# Reading an Acidic Helical Surface: A Nanobody Case Study

A single phenylalanine, the only aromatic side chain in the site, marks the surface studied here. Around it lie small alanines and serines, mostly on helices, and a scatter of negatively charged glutamates. A binder must therefore pack closely against small residues while answering acidic charge.

The target is 5-carboxymethyl-2-hydroxymuconate Delta-isomerase from Pseudomonas aeruginosa. The binder is a nanobody, numbered sequentially along the chain shown. Structures and outcomes alike are computed, not measured: each verdict on binding is a prediction resting on a modelled interface score.

Target sequence: MPHLVIEATANLRLETSPGELLEQANAALFASGQFGEADIKSRFVTLEAYRQGTAAVERAYLHACLSILDGRDAATRQALGESLCEVLAGAVAGGGEEGVQVSGGEEGVQV

Starting binder sequence: EVQLVESGGGLVQAGGSLRLSCVASGITFPMATRAWYRQPPGNERDWVATIINDVTLYADSVKGRFTVSRDNAKNTLYLQMNSLEPEDTATYYCWDNKYRIWGQGTLVTVSS

Folding the sequences together gives this model.
Amino acid sequence: MPHLVIEATANLRLETSPGELLEQANAALFASGQFGEADIKSRFVTLEAYRQGTAAVERAYLHACLSILDGRDAATRQALGESLCEVLAGAVAGGGEEGVQVSGGEEGVQV
Amino acid sequence: EVQLVESGGGLVQAGGSLRLSCVASGITFPMATRAWYRQPPGNERDWVATIINDVTLYADSVKGRFTVSRDNAKNTLYLQMNSLEPEDTATYYCWDNKYRIWGQGTLVTVSS
């Protein structure tokens, strides 16, 4: 039951279309060996209202949240997060460092 | 042009060892997520092992026997296979997640 939500501020410029980004993210999750191919569900959400920090400067960010069933160890969860962050960083125009934050994480969901 | 080339396959007796290599060319990013898969004769391709940065993940069937590693300076992914069993007979493929490409495969045959 892996569910991935990628959220991007509306001002963010991507080198990769949202569809391609979701495809790359799903491929990364599948390559981890942790999930059945058809069980991986992802969506992309454009944030129309957003704020990063308190400074009077325009910023953008990209965030992935992976929701998975409980029971995986910390090393596995870290690897999933790192794999997603690799995909996100590759999608951001200009290499993703200047004025853009990329983050990702996972949440254990008990049934 | 991005290419993955596997090597090191062959015929080995049960209990033996082999080390597979996957050399990547045309890739300049050393931190790409890479994986090993295998396809037993007449069956579907199965996941074997993945390396993400410094973290390694293994299928239950190979844990303790197989080790994935890489040498970023040589752009090479390795799979050390120990205590081989006839059930490990398969064509082994290297996978690069960034470019979503496969290598050509290298055949491993484990005789009893």

The phenylalanine is target F30. In the starting model, binder W47 and T50 hydrogen-bond through their side chains to the backbone of target A31, I52 and V55 pack on a helix around A79, and R100 forms a salt bridge with E23. This design is the first incumbent.

## Trial 1: positions 57 and 97

The changes are L to I at position 57, at the end of CDR2, and N to S at position 97, in CDR3. L57 packs on target S32 and T76; N97 packs on A28 and hydrogen-bonds to its backbone.

Applied to the incumbent, the pair is predicted to be roughly binding-neutral, so the incumbent stays. I57 extends its packing to A75 and A79, while S97 packs on A27 without the old hydrogen bond. Gained and lost contacts may roughly cancel.

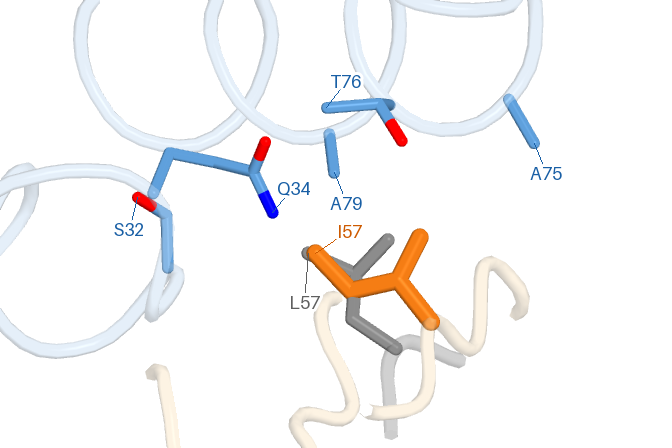
L to I at position 57, with the old side chain in gray, the new one in orange and target residues, including S32, A75, T76 and A79, in blue. In every panel, a dashed line is a polar contact in that particular model; the text counts only contacts that most of the models share.

## Trial 2: position 57

The change is L to D at position 57, where leucine packs on target S32 and T76.

From what the model says, this change likely diminishes binding, and by a large margin; the incumbent stays. D57 has no reliable modelled placement, so no new contacts can be read. A probable reason is that a charged side chain is a poor substitute for an apolar one in a packing role.

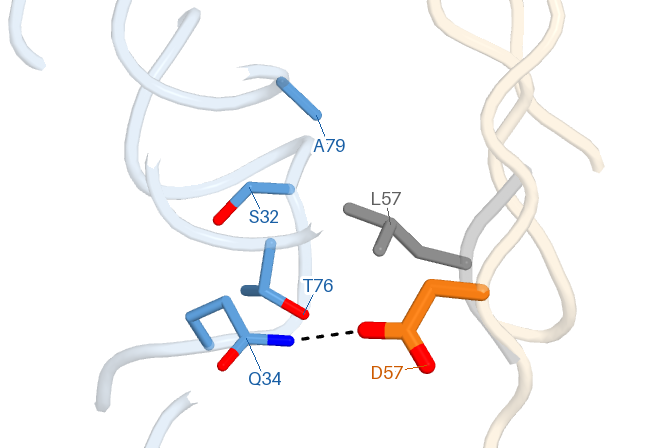
L to D at position 57, near target residues S32, Q34, T76 and A79.

## Trial 3: position 52

The change is I to F at position 52, in CDR2. The isoleucine packs on target A79, E82 and S83.

With F52 in place, the binder is predicted to underperform the incumbent by far, and the incumbent stays. The model does not settle on a position for the new ring. Phenylalanine is larger than isoleucine, and the space here may be too tight for it.

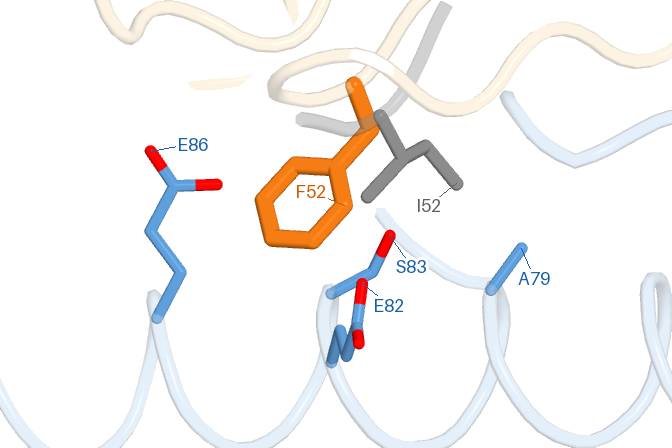
I to F at position 52, near target residues A79, E82, S83 and E86.

## Trial 4: positions 53 and 57

The changes are N to D at position 53 and L to V at position 57, both in CDR2. N53 hydrogen-bonds to target E82; L57 packs on S32 and T76.

Predicted binding after this pair is much weaker, and the incumbent stays. Neither new side chain is placed dependably. D53 would set a negative charge near E82, so repulsion is a plausible cause, though the two changes are not separated.

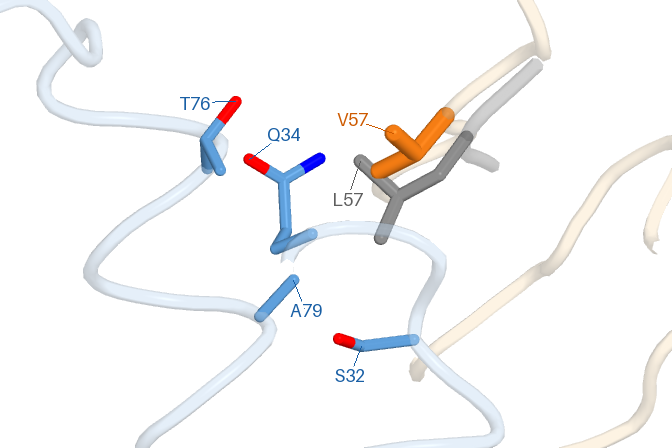
L to V at position 57, near target residues S32, Q34, T76 and A79.

## Trial 5: positions 33, 53 and 100

The changes are T to R at position 33 in CDR1, N to H at position 53 in CDR2, and R to H at position 100 in CDR3. T33 hydrogen-bonds to target E86 through both backbone and side chain, N53 hydrogen-bonds to E82, and R100 packs on E23 and A27 while forming its salt bridge with E23.

Applied to the incumbent, the trio is predicted to disfavor binding strongly; the incumbent stays. None of the three has a trustworthy placement, so the contacts neither explain the loss nor show which change matters most.

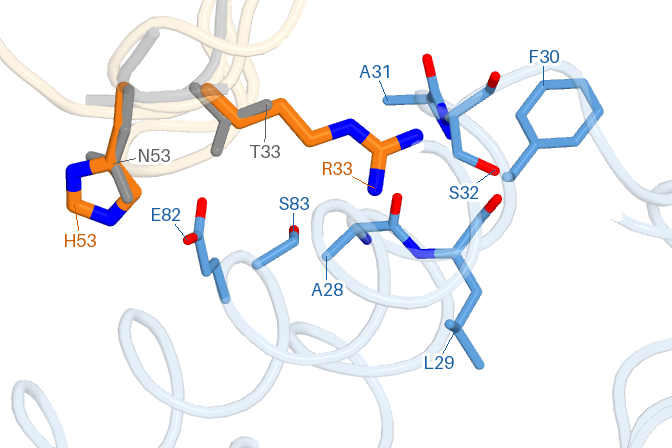
T to R at position 33 and N to H at position 53, laid onto the earlier design's pose, near target residues including F30, A31, E82 and S83.

## Trial 6: position 52

The change is I to E at position 52, where isoleucine packs on target A79, E82 and S83.

From what the model says, this change likely diminishes binding severely, and the incumbent stays. No dependable contacts emerge for E52. Its negative charge would face target E82, so repulsion probably adds to the loss of an apolar side chain.

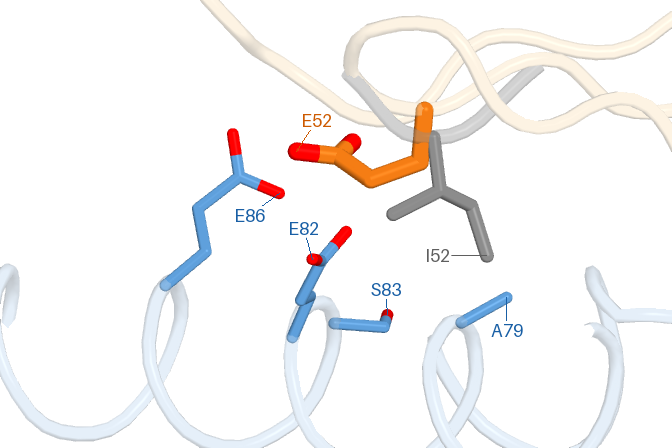
I to E at position 52, laid onto the earlier design's pose, near target residues A79, E82, S83 and E86.

## Trial 7: position 55

The change is V to G at position 55, in CDR2. The valine packs on target A79.

With G55 in place, the binder is predicted to underperform the incumbent, which stays. The model finds no firm contacts for the glycine. Having no side chain, it probably gives up the packing valine supplied.

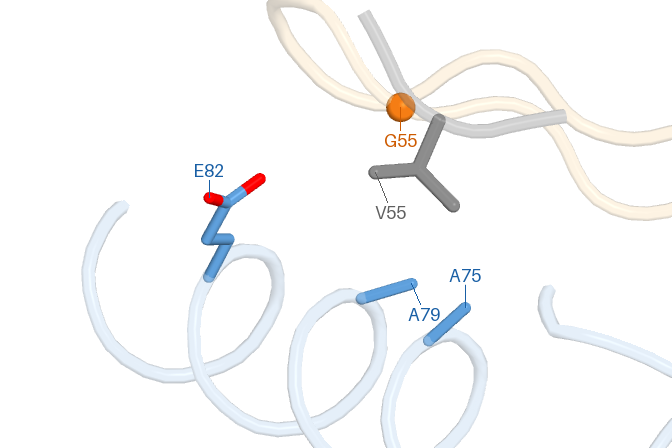
V to G at position 55, near target residues A75, A79 and E82.

## Trial 8: positions 52, 53 and 100

The changes are I to L at position 52, N to A at position 53, and R to K at position 100. I52 packs on target A79, E82 and S83; N53 hydrogen-bonds to E82; R100 packs on E23 and A27 and forms a salt bridge with E23.

Predicted binding after these changes is far weaker, and the incumbent stays. All three new side chains lack a clear placement. The alanine side chain cannot hydrogen-bond to E82, which may contribute, but the trial does not isolate any one change.

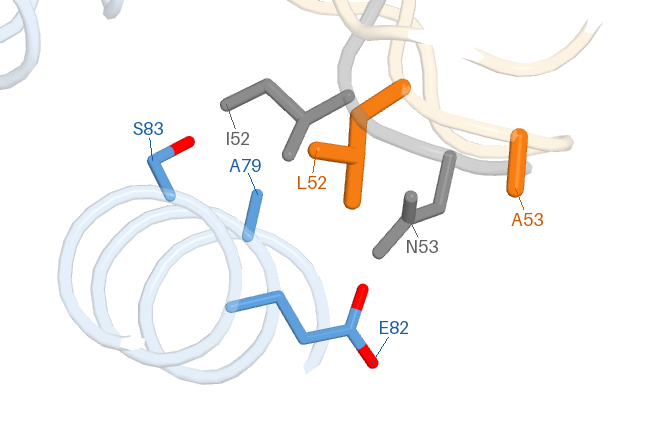
I to L at position 52 and N to A at position 53, near target residues A79, E82 and S83.

## Trial 9: positions 52 and 55

The changes are I to V at position 52 and V to I at position 55. I52 packs on target A79, E82 and S83, and V55 on A79.

Applied to the incumbent, the pair is predicted to favor binding. The design carrying V52 and I55 becomes the incumbent. V52 keeps the same three contacts, while I55 reaches A75 and Q78 as well as A79. The larger apolar side chain at position 55 may account for the gain, though the two were tested together.

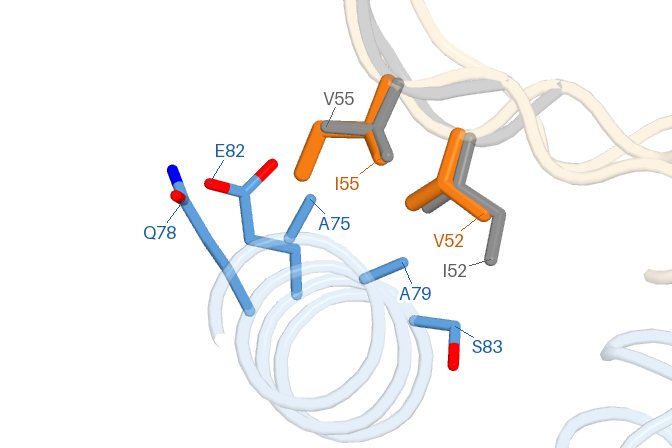
I to V at position 52 and V to I at position 55, near target residues A75, Q78, A79, E82 and S83.

## Trial 10: positions 33, 50 and 53

The changes are T to S at position 33, T to P at position 50 in CDR2, and N to Q at position 53. T33 hydrogen-bonds to target E86 through backbone and side chain, T50 to the backbone of A31, and N53 to E82.

From what the model says, the trio likely diminishes binding by a wide margin; the incumbent stays. None of the replacements is placed with confidence. Proline lacks the hydroxyl that lets T50 hydrogen-bond to A31, a possible reason, but the blame cannot be divided.

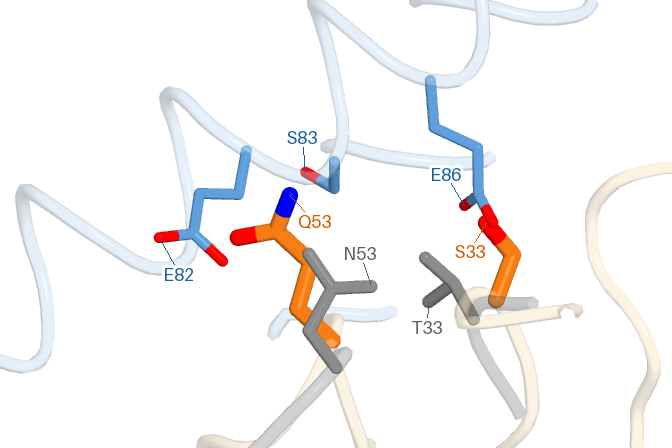
T to S at position 33 and N to Q at position 53, laid onto the earlier design's pose, near target residues E82, S83 and E86.

## Trial 11: positions 31 and 97

The changes are M to I at position 31, in CDR1, and N to D at position 97, in CDR3. M31 makes only marginal contact with target E86; N97 packs on A28.

With both in place, the binder is predicted to underperform the incumbent, which stays. I31 has no lasting contact, while D97 packs on A27 and A28. Contacts alone do not explain the loss; an added negative charge on an acidic site is one possible cause.

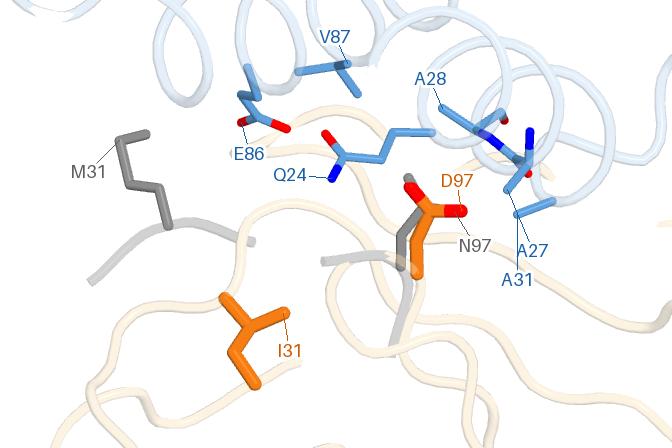
N to D at position 97 and M to I at position 31, near target residues including A27, A28 and E86.

## Trial 12: positions 52, 97 and 100

The changes are V to N at position 52, N to R at position 97, and R to K at position 100. V52 packs on target A79, E82 and S83; N97 packs on A28; R100 packs on A27 and forms a salt bridge with E23.

Predicted binding after this trio is far weaker, and the incumbent stays. The model offers no secure placement for any of them. Polar N52 may suit the packing role poorly, but its share of the loss is unknown.

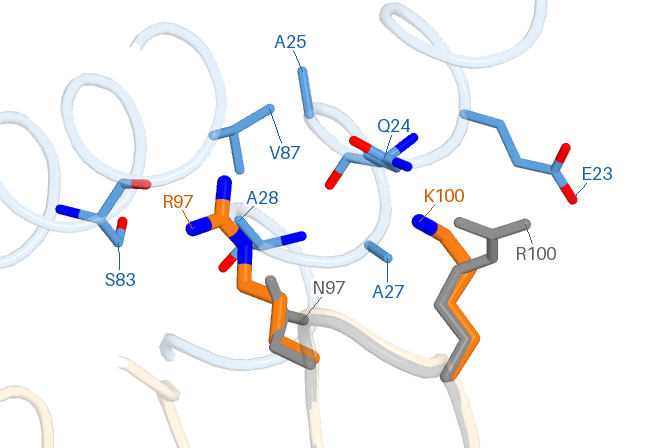
N to R at position 97 and R to K at position 100, laid onto the earlier design's pose, near target residues including E23, Q24, A27 and A28.

## Trial 13: position 100

The change is R to I at position 100, in CDR3, where arginine packs on target A27 and forms a salt bridge with E23.

Applied to the incumbent, this change is predicted to favor binding, and the design with I100 becomes the incumbent. I100 packs on E23 and A27 without the salt bridge. Elsewhere, binder A35 now packs on A31, W95 packs on F30, and the Y37 side chain hydrogen-bonds to the backbone of F30; the T33 backbone loses its hydrogen bond to E86. Apolar packing here and around F30 may outweigh the lost charge pairing.

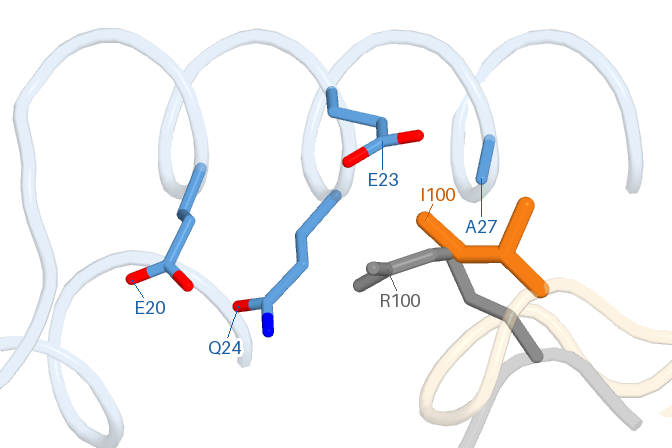
R to I at position 100, near target residues E20, E23, Q24 and A27.

## Trial 14: position 32

The change is A to S at position 32, in CDR1. The alanine packs on target E86.

From what the model says, this change likely diminishes binding, and the incumbent stays. Binder S32 has only a fleeting contact with E86. T50 gains packing on target A31, but A35 loses its own. The weakened contact with E86 may be the reason.

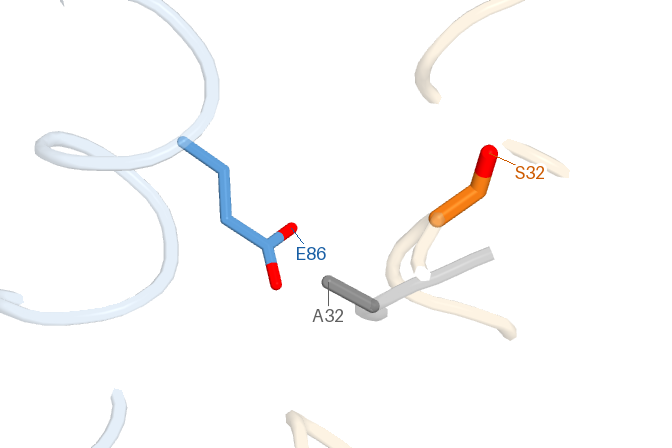
A to S at position 32, near target residue E86.

## Trial 15: positions 35 and 97

The changes are A to F at position 35, in CDR1, and N to T at position 97. A35 packs on target A31; N97 packs on A27, A28 and A31.

With both in place, the binder is predicted to underperform the incumbent by far, and the incumbent stays. F35 still packs on A31, and T97 on A27 and A28. The T33 backbone regains its hydrogen bond to E86 and Y37 packs on A31, while W102 loses F30. These contacts do not explain so large a drop; the bulk of phenylalanine in place of alanine is a possible cause.

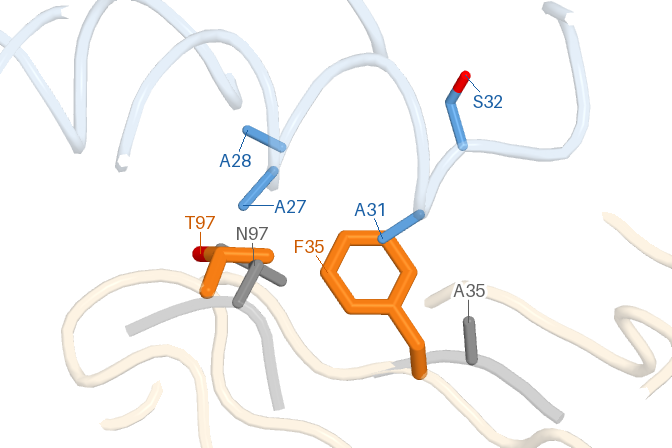
N to T at position 97 and A to F at position 35, near target residues A27, A28, A31 and S32.

## Trial 16: positions 31, 33 and 53

The changes are M to R at position 31, T to I at position 33, and N to R at position 53. M31 has no lasting target contact, T33 lightly meets A31, S83 and E86, and N53 hydrogen-bonds to E82.

Predicted binding after this trio is stronger, and the design carrying it becomes the incumbent. R31 forms a salt bridge with E86, R53 forms salt bridges with E82 and E86, and I33 packs on S83 and E86. F29 gains G90, and W47 packs on A31 and hydrogen-bonds to its backbone. In exchange, A35 loses A31, Y37 its hydrogen bond to F30, and V52 its packing on A79. Positive charge facing two glutamates probably helps, though no single change can be credited.

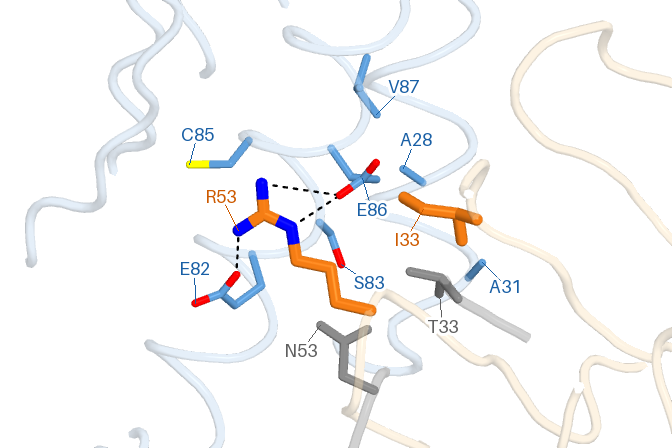
T to I at position 33 and N to R at position 53, near target residues including E82, S83 and E86.

## The overall best design

The incumbent after Trial 16 is the overall best, and is predicted to bind far better than the start. It carries R31, I33, V52, R53, I55 and I100.

Final binder sequence: EVQLVESGGGLVQAGGSLRLSCVASGITFPRAIRAWYRQPPGNERDWVATIVRDITLYADSVKGRFTVSRDNAKNTLYLQMNSLEPEDTATYYCWDNKYIIWGQGTLVTVSS

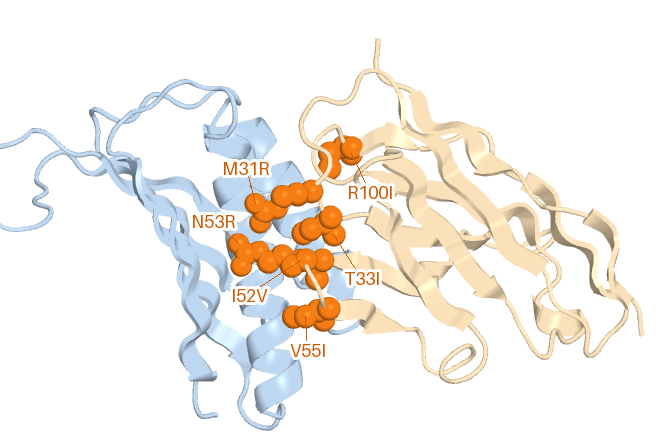
The whole final complex, with the target in pale blue, the binder in pale orange and the side chains that differ from the start as orange spheres.

## What this target wants from a binder

The predictions favor positive charge facing target E82 and E86. Arginines at positions 31 and 53 supply it, alongside isoleucine at 33, but the three were tested only together. Negative charge at position 52 is strongly disfavored, and at 53 it appears only in a losing pair.

They also favor compact apolar side chains in CDR2. Position 52 does well with valine and poorly with phenylalanine or glutamate. Position 55 needs a real side chain: glycine hurts, and isoleucine belongs to a winning pair. Position 57 should stay apolar, since aspartate fails there alone.

In CDR3, isoleucine at position 100 beats arginine in a direct test, so a salt bridge is not always the better choice. Asparagine at 97 is best kept: serine is roughly neutral alongside another change, and the other replacements appear only in losing combinations.

Finally, the predictions favor keeping alanine at position 32, and W47 and T50, which hold the backbone of target A31. Proline at 50 and phenylalanine at 35 are best avoided, with some doubt, because each was tried only in company.